Target, a shikimate kinase from Pseudomonadota: MLTVVHINGPINSGKTTLGRALSEALPRAFFIDGDDHDAPDDAPLGVRIEAALGRIETEIARAQGCYLVVAYPLDEADHRRLKEAADRKGARFLVLTLAPPLEVALADRGARTLSREEKNRIVEMYDEGYHARPFSDLILDTSVSSLPGTIEAARAMILAINL

Starting design, a 69-residue minibinder: QERVRLRINLDRLSDASRRRLARLFRQARRDGDDYFLVPDRIFYRFRVVRDPDTDQLRIDLELFFPAAR

Predicted starting complex, target first:
């Protein structure tokens, strides 16, 4: 049975970094970044979002192995849509939300310097609740531990929930 | 040792997932406020709390890992 591990969170919460590392630590796991869609950069926002979600649905439908780890922010409608795709596949769908404190997400983590527009979008995402989505199965404070410790904790809990 | 904090949303979990976590937590040994699995698991401390923002039950966890691997 496939388990989809969806990593949600605001910009600069570490979704791609944790997602890639988790896929290397979980048995028979693959990773996709939702931002790796085919829509042009100059397409309307709604077209780009649809391309991202459509690609994630396709990858859920194609997936083989035990785990598919997906990094992409989720609102409630996107969650319902991807949950339904997992249900059609007969896959379990787990949501792991990354929730560093806002001031940590606004700091220059791994990226050298955030633009003012990036910082404004991060604040908006916290106001919209991306760090605390009620559909989250797990919420992880990424500010209090090393990346290896964070990976180990996430791995251990995903395996415990999914046994 | 390293420490990691995470939260588990009990109200969001399926019945099957709740049963799996219940088995894990029943195997945990208590020492004061701490719960831990021995010999093959990391130590953890947990509390069940009501989330003030969502009014849902959650488990707040601190996990303790060996420093060297």
């Amino acid at each position: 049975m496939l388990t989809v591990v969806h990593i949600n969170g605001p910009i600069n919460s570490g979704k791609t970094t944790l997602g890639r590392a988790l896929s290397e630590a979980l048995p028979r796991a693959f990773f996709i970044d939702g931002d790796d869609h085919d829509a042009p950069d100059d397409a309307p926002l709604g077209v780009r979002i649809e391309a991202a979600l459509g690609r994630i649905e396709t990858e859920i439908a194609r997936a083989q192995g035990c785990y598919l780890v997906v990094a992409y922010p989720l609102d409630e409608a996107d969650h319902r849509r991807l949950k339904e795709a997992a249900d059609r596949k007969g896959a379990r769908f787990l949501v792991l939300t990354l929730a560093p404190p806002l001031e940590v997400a606004l700091a220059d983590r791994g990226a050298r310097t955030l633009s003012r527009e990036e910082k404004n979008r991060i604040v908006e995402m916290y106001d919209e609740g991306y760090h605390a989505r009620p559909f989250s199965d797990l919420i992880l404070d990424t500010s209090v531990s090393s990346l290896p410790g964070t990976i180990e904790a996430a791995r251990a809990m995903i395996l415990a929930i999914n046994l | 040792q390293e420490r990691v904090r995470l939260r588990i949303n009990l109200d969001r979990l399926s019945d099957a997932s709740r049963r799996r976590l219940a088995r894990l937590f029943r195997q945990a040994r208590r020492d004061g406020d701490d719960y831990f699995l021995v010999p093959d698991r990391i130590f953890y401390r947990f509390r069940v709390v009501r989330d003030p923002d969502t009014d849902q039950l959650r488990i707040d966890l601190e996990l303790f890992f060996p420093a060297a691997r």

The site combines a target strand (L138 to L140), its flanking loops and a helix carrying G149, A153, M157 and I161. The binder's first strand pairs with the target's strand, while its first helix and fifth strand sit nearby. Below, every residue numbered above 69 is the target's, and the rest are the binder's.

All the structures and binding effects here come from computation, with nothing measured.

## Mutant 1: positions 2, 7 and 8

E2 hydrogen-bonds to S146 and G149, R7 pairs with I139's backbone, and I8 rests on L138. Does changing E to N at position 2, R to W at 7 and I to N at 8 hurt binding?

Yes, badly, the prediction says, and no reliable pose emerges. A polar N facing oily L138 is one possible cause.

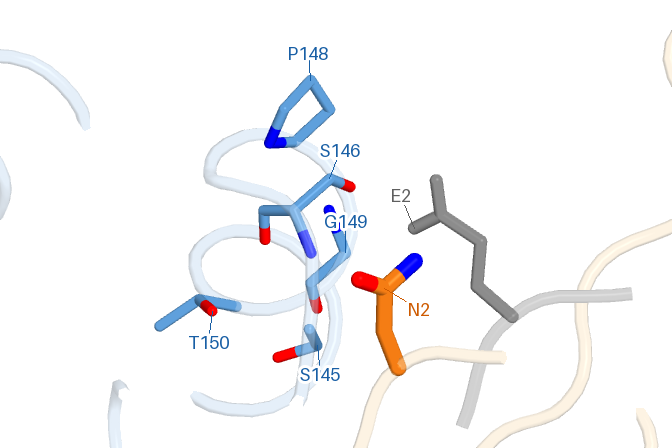
E to N at 2 near S146 and G149, laid onto the earlier pose, with the old side chain gray, the new one orange and target residues blue. In every panel, a dashed line is a polar contact in that particular model; the text goes by what most predictions agree on, which may be fewer bonds.

## Mutant 2: positions 61, 65 and 69

L61 touches M157, F65 covers E152 and A153, and R69 has no steady partner. With L to E at position 61, F to M at 65 and R to N at 69, is the binder a weaker or stronger partner?

Much weaker, it appears, with no trustworthy modelled complex. A charge beside M157 may be costly, as may losing the ring at 65.

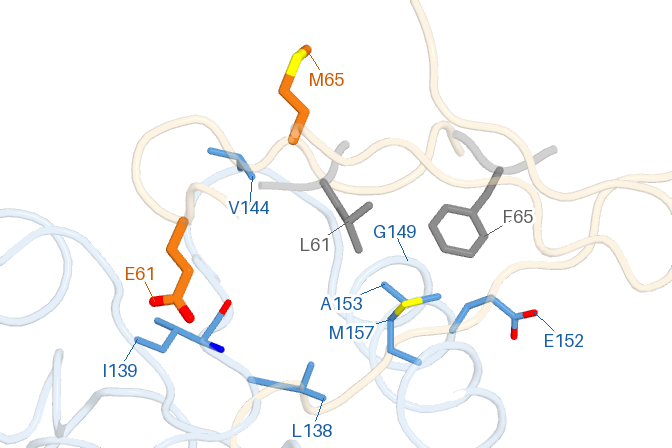
F to M at 65 and L to E at 61 near E152, A153 and M157, laid onto the earlier pose.

## Mutant 3: positions 12, 13 and 14

R12 hydrogen-bonds to F135's backbone and forms a salt bridge with D137. L13 has no stable contact, and S14 grazes R92. Should we expect R to Y at position 12, L to F at 13 and S to D at 14 to boost binding?

No, expect a steep decline. The binder's placement becomes uncertain, perhaps because two aromatic rings crowd this loop.

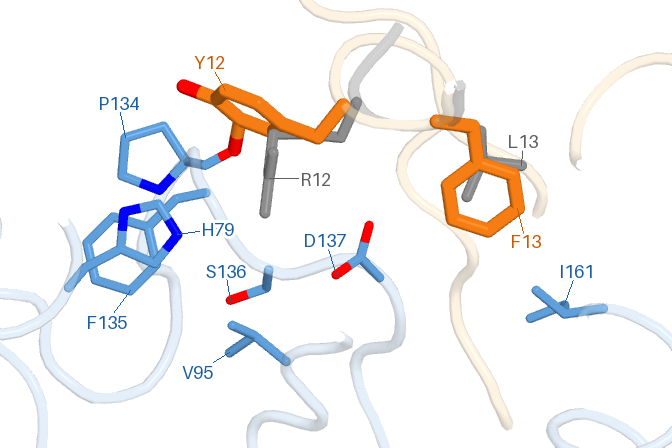
R to Y at 12 and L to F at 13, with F135, D137 and I161.

## Mutant 4: positions 2, 4 and 17

E2 bonds to S146, V4 nestles against G149 and A153, and S17 bonds to R92 and touches I161. Do E to Y at position 2, V to K at 4 and S to W at 17 make the binder stick better?

No, predicted binding is far worse, with no convincing pose. All three side chains grow, and the close fit at 4 looks ill-suited to a long, charged K.

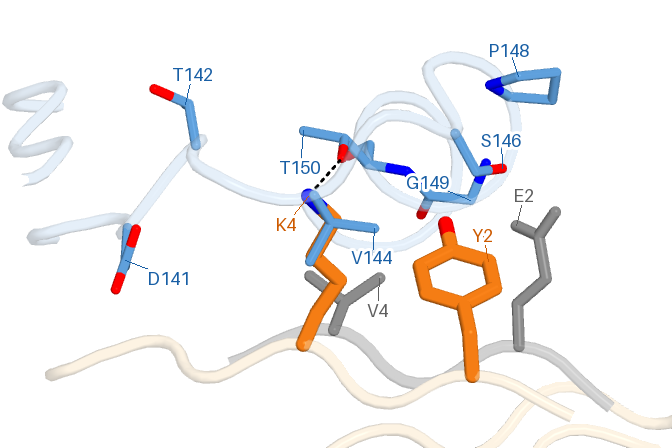
V to K at 4 and E to Y at 2, with S146, G149 and T150.

## Mutant 5: positions 2, 12 and 17

E2 reaches S146 and G149, R12 holds F135 and D137, and S17 meets R92 and I161. Does changing E to D at position 2, R to L at 12 and S to A at 17 hurt binding?

No, it is predicted to help, and this becomes the best design so far. D2 bonds to both the side chain and backbone of S146. L12 gives up the salt bridge and lies against F135, S136 and D137, while A17 keeps only the I161 contact. Alanine suits a helix and a nonpolar neighbor, though the credit can't be divided.

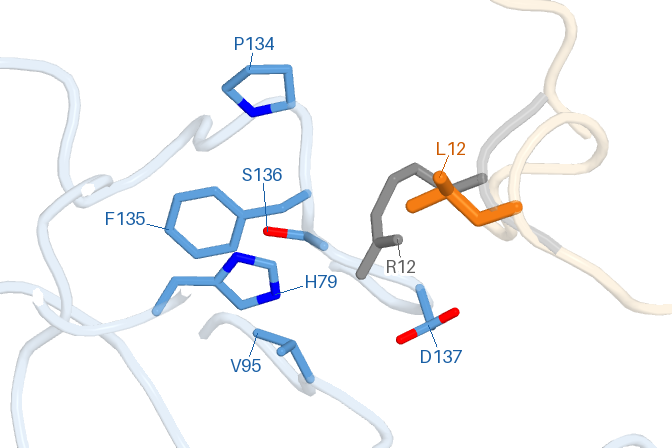
R to L at 12, with F135, S136 and D137.

## Mutant 6: positions 3, 7, 17 and 20

R3 brushes V144 and S145, R7 pairs with I139, A17 touches I161, and R20 lies on A160 and L163, bonding to the latter's backbone. Is a mutant with R to Q at position 3, R to L at 7, A to D at 17 and R to M at 20 weaker or stronger?

Far weaker, by prediction, and its pose is unresolved. D17 is a plausible culprit, since it puts a charge against I161.

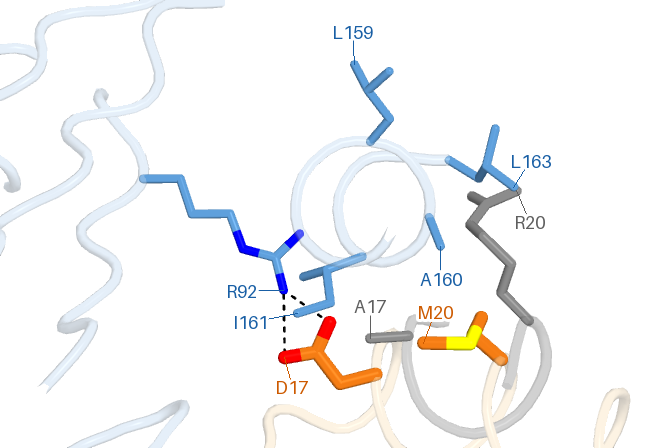
R to M at 20 and A to D at 17, with A160, I161 and L163.

## Mutant 7: positions 3, 6, 9 and 20

R3 barely reaches the target, L6 sits on L140 and M157, N9 bonds to the backbones of P134 and D137, and R20 meets A160 and L163. Should R to S at position 3, L to Q at 6, N to R at 9 and R to Y at 20 boost binding?

No, a large drop is expected, with no dependable pose. Q6 may be too polar for its patch, and R9 too long.

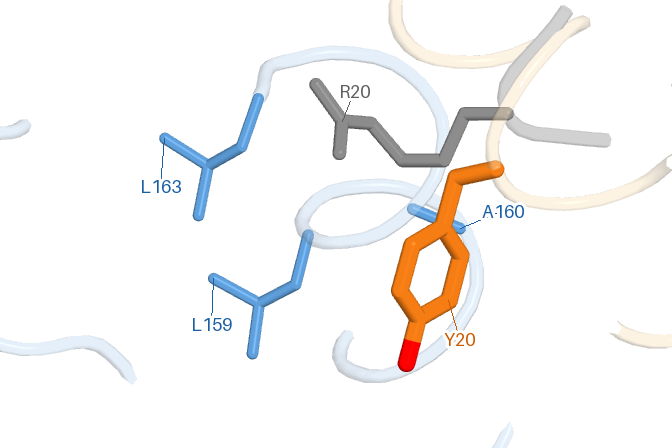
R to Y at 20 near A160 and L163, laid onto the earlier pose.

## Mutant 8: positions 6, 7, 12 and 63

L6 contacts L140 and M157, R7 contacts I139, L12 lines F135 to D137, and L63 covers A153. Do L to K at position 6, R to E at 7, L to M at 12 and L to A at 63 improve the grip?

No, modelled binding falls sharply and the docking is uncertain. K6 brings charge into a hydrophobic patch and A63 offers less cover, so both probably undermine the packing.

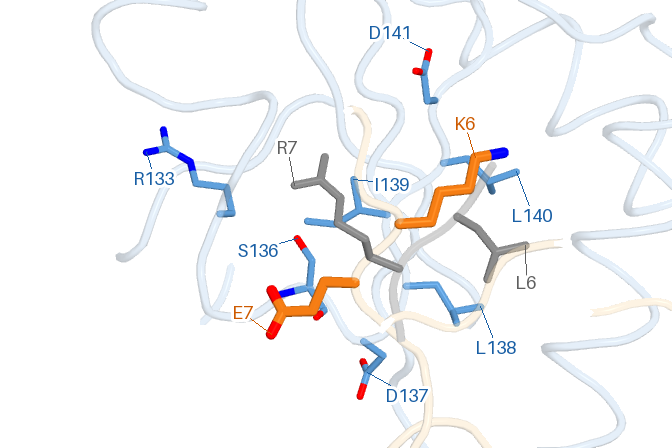
L to K at 6 and R to E at 7 near I139 and L140, laid onto the earlier pose.

## Mutant 9: positions 5, 21 and 24

R5 pairs with D141's backbone, L21 leans on I161, and L24 skims M157. Does changing R to H at position 5, L to I at 21 and L to N at 24 hurt binding?

Yes, the predicted loss is large, and no clear pose remains. The old contacts explain little, though I and N both favor helices less than L does.

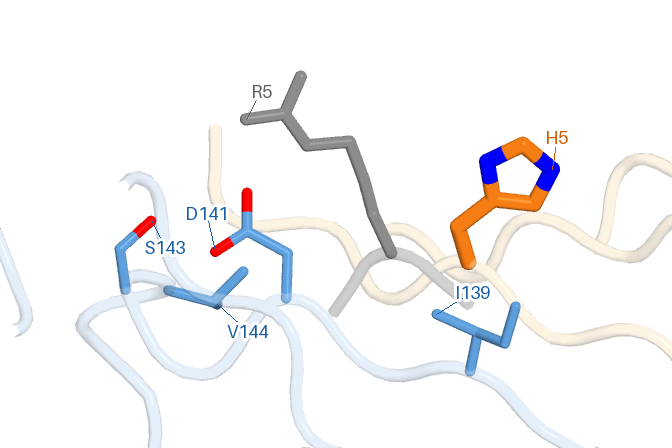
R to H at 5, with D141 and V144.

## Mutant 10: positions 5, 12 and 65

R5 pairs with D141, L12 lies along F135 to D137, and F65 covers G149, E152 and A153. Do R to P at position 5, L to R at 12 and F to Y at 65 give a weaker or stronger partner?

Much weaker, it appears, as the model settles on no pose. Proline lacks a backbone NH and distorts strands, making P5 the natural suspect.

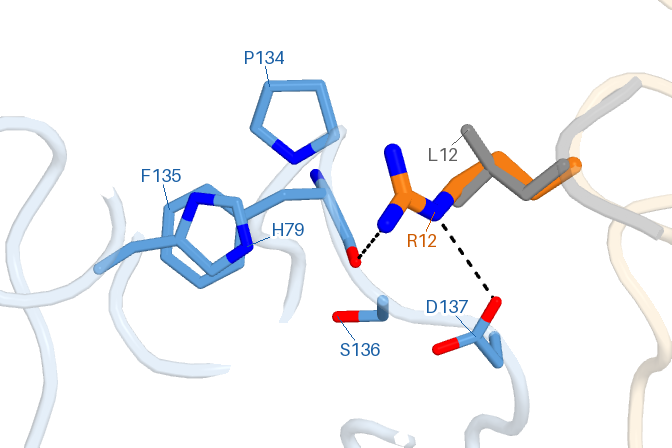
L to R at 12, with F135 and D137.

## Mutant 11: positions 4, 5 and 20

V4 fits against S145, G149 and A153, R5 pairs with D141, and R20 meets A160 and L163. Should we expect a boost from V to Q at position 4, R to Y at 5 and R to M at 20?

No, expect a major decline, with no credible pose. Like K earlier, Q may be too long and polar for position 4.

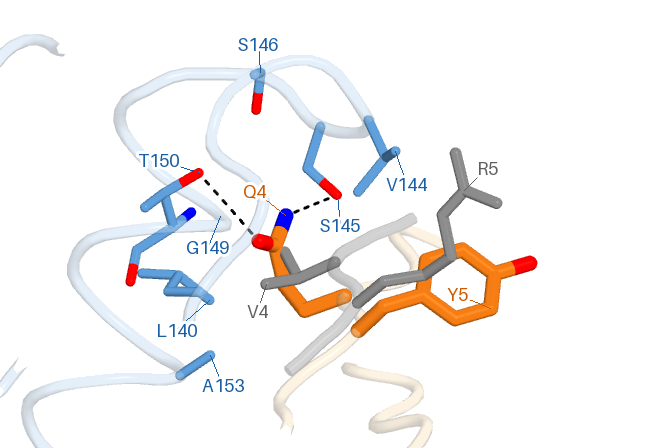
V to Q at 4 and R to Y at 5, with V144, G149 and A153.

## Mutant 12: positions 2, 6, 56 and 65

D2 bonds to S146 and Q56 to P134's backbone, while L6 touches L140 and M157 and F65 rests on the target helix. Do D to L at position 2, L to M at 6, Q to D at 56 and F to W at 65 make the binder stick better?

No, computed binding is much worse and the placement unreliable. Neither L2 nor D56 can likely reproduce the old hydrogen bonds, and W65 may be too large.

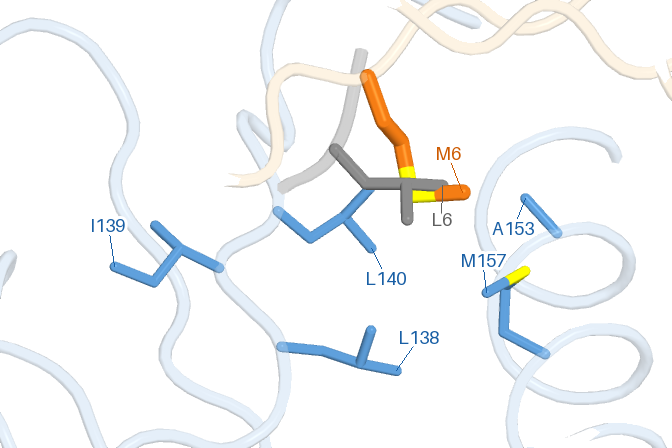
L to M at 6, with L140 and M157.

## Mutant 13: position 21

L21 rests against I161. Does changing L to F at position 21 hurt binding?

No, the prediction improves, making this the best design so far. F21 still touches I161, and as the only substitution it earns the credit. Its broad ring probably covers this nonpolar surface more fully.

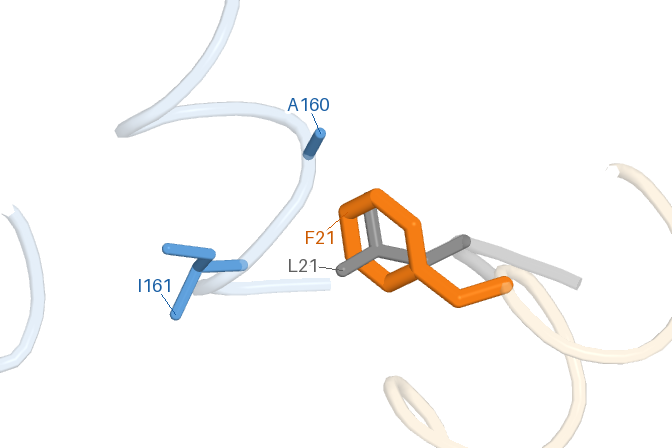
L to F at 21, with A160 and I161.

## Mutant 14: positions 4, 5, 20 and 61

V4 fits among S145, G149, T150 and A153, R5 meets D141 and V144, R20 touches L163, and L61 grazes M157. Is the binder weaker or stronger with V to T at position 4, R to K at 5, R to A at 20 and L to T at 61?

Far weaker, the model suggests, with no firm pose. The threonines add hydroxyls at nonpolar positions and A20 shortens the reach toward L163, so small costs may accumulate.

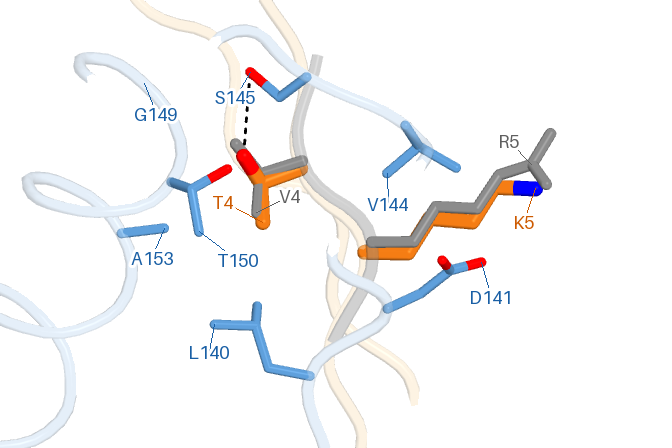
V to T at 4 and R to K at 5, with D141, G149 and A153.

## Mutant 15: positions 7, 8, 12 and 38

R7 pairs with I139, I8 touches L138, L12 touches F135 and D137, and V38 has no lasting target contact. Should R to L at position 7, I to V at 8, L to R at 12 and V to Y at 38 boost binding?

Yes, a boost is predicted, and this is now the best design so far. L7 and V8 keep their predecessors' contacts, Y38 stays off the target, and R12 recovers its F135 hydrogen bond and D137 salt bridge. Elsewhere, A17 reaches L163 and R20 reaches A160, while R5 loses its bond to D141.

The salt bridge may help, though mutant 5 improved while losing it. L7 and R12 also appeared in mutants 6 and 10, respectively, which points to their companions as the trouble there.

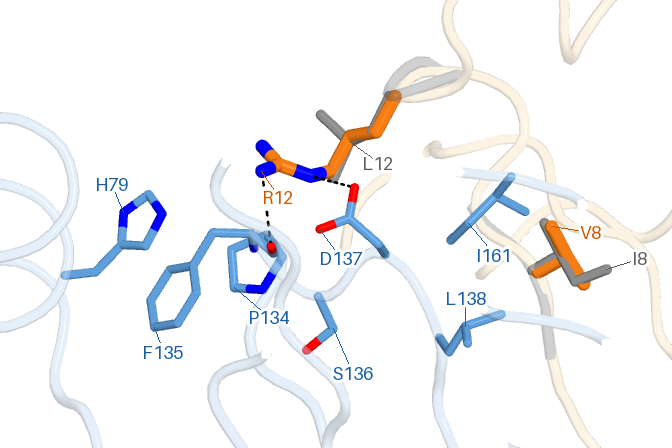
L to R at 12 and I to V at 8, with F135, D137 and L138.

## Mutant 16: positions 20, 60 and 65

R20 lies on A160 and L163, D60 has no steady target partner, and F65 covers E152 and A153. Do R to F at position 20, D to A at 60 and F to Y at 65 make the binder stick better?

Yes, predicted binding improves, giving a new best design so far. F20 keeps both contacts, A60 makes none, and Y65 adds a hydrogen bond to A153's backbone. R5 regains its D141 bond, L6 reaches L138 and V8 shifts from L138 to I161, while S14 and A17 let go of L163.

A nonpolar ring at 20 and an extra bond at 65 are both plausible contributors. Y65 was also in mutant 10, which sharpens the suspicion on that proline.

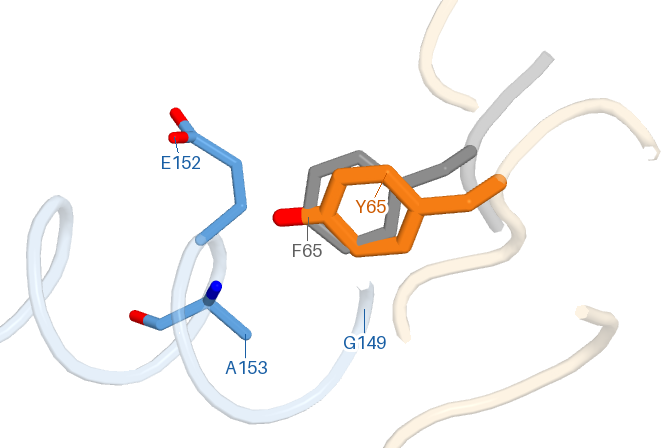
F to Y at 65, with E152 and A153.

## Mutant 17: positions 8, 12, 56 and 65

V8 touches I161, R12 holds F135 and D137, Q56 bonds to P134, and Y65 bonds to A153. Does changing V to K at position 8, R to N at 12, Q to L at 56 and Y to M at 65 hurt binding?

Yes, severely in the prediction, and the pose becomes doubtful. K8 puts charge on a hydrophobic surface, while the other substitutions remove groups that made polar contacts. Any could matter.

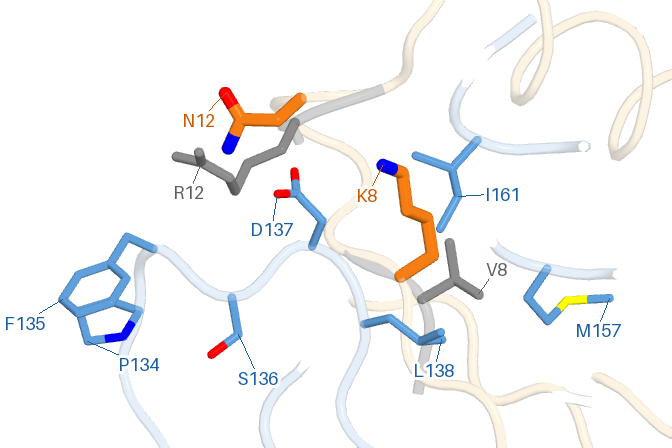
R to N at 12 and V to K at 8 near F135, D137 and I161, laid onto the earlier pose.

## Mutant 18: position 61

L61 makes only glancing contact with M157. Does L to E at position 61 give a weaker or stronger partner?

Much weaker, by prediction, with no reliable pose from this substitution alone. So slight a contact hardly explains the loss. The charge may end up buried near M157 or unsettle the binder's own core, which could also account for mutant 2.

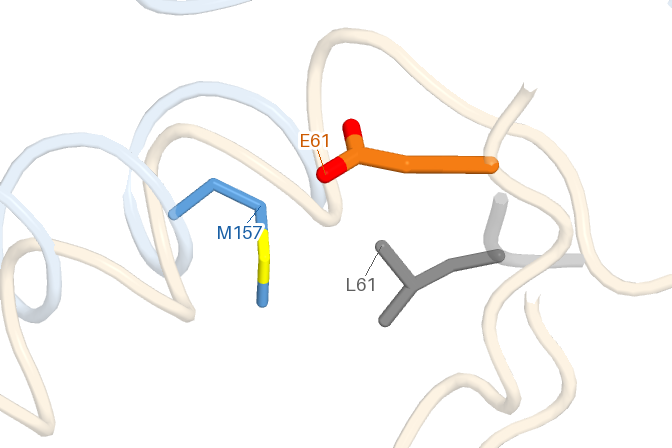
L to E at 61 beside M157, laid onto the earlier pose.

## What this target wants

The best design overall is mutant 16, which builds on mutants 5, 13 and 15: QDRVRLLVNLDRLSDAARRFFARLFRQARRDGDDYFLYPDRIFYRFRVVRDPDTDQLRIALELFYPAAR

It is predicted to bind far better than the start, with a confidently modelled interface. Its differences are D2, L7, V8, A17, F20, F21, Y38, A60 and Y65, with position 12 back at R.

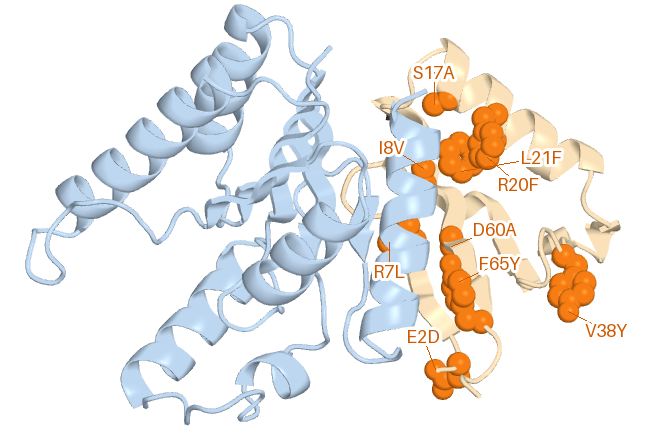
The final complex, with the target pale blue, the binder pale orange and side chains that differ from the start as orange spheres.

The predictions favor an unbroken first strand, with binder positions 5, 7 and 9 pairing with the backbone of target D141, I139 and D137. Between them they favor nonpolar side chains: compact V4 against G149 and A153, L6 against L138, L140 and M157, and V8 against I161.

Along the target helix, they favor a small residue at 17, aromatic rings at 20 and 21, and L63 and Y65 over A153. Polar contacts sit at the edges, with R12 at F135 and D137, Q56 at P134 and the Y65 hydroxyl at A153, although L also serves at 12.

The predictions argue against charged or polar residues at 4, 6, 8 and 61, a charge at 17, and proline in the pairing strand. Only the gain from F21 and the loss from E61 rest on single substitutions, so the rest is inferred from combinations.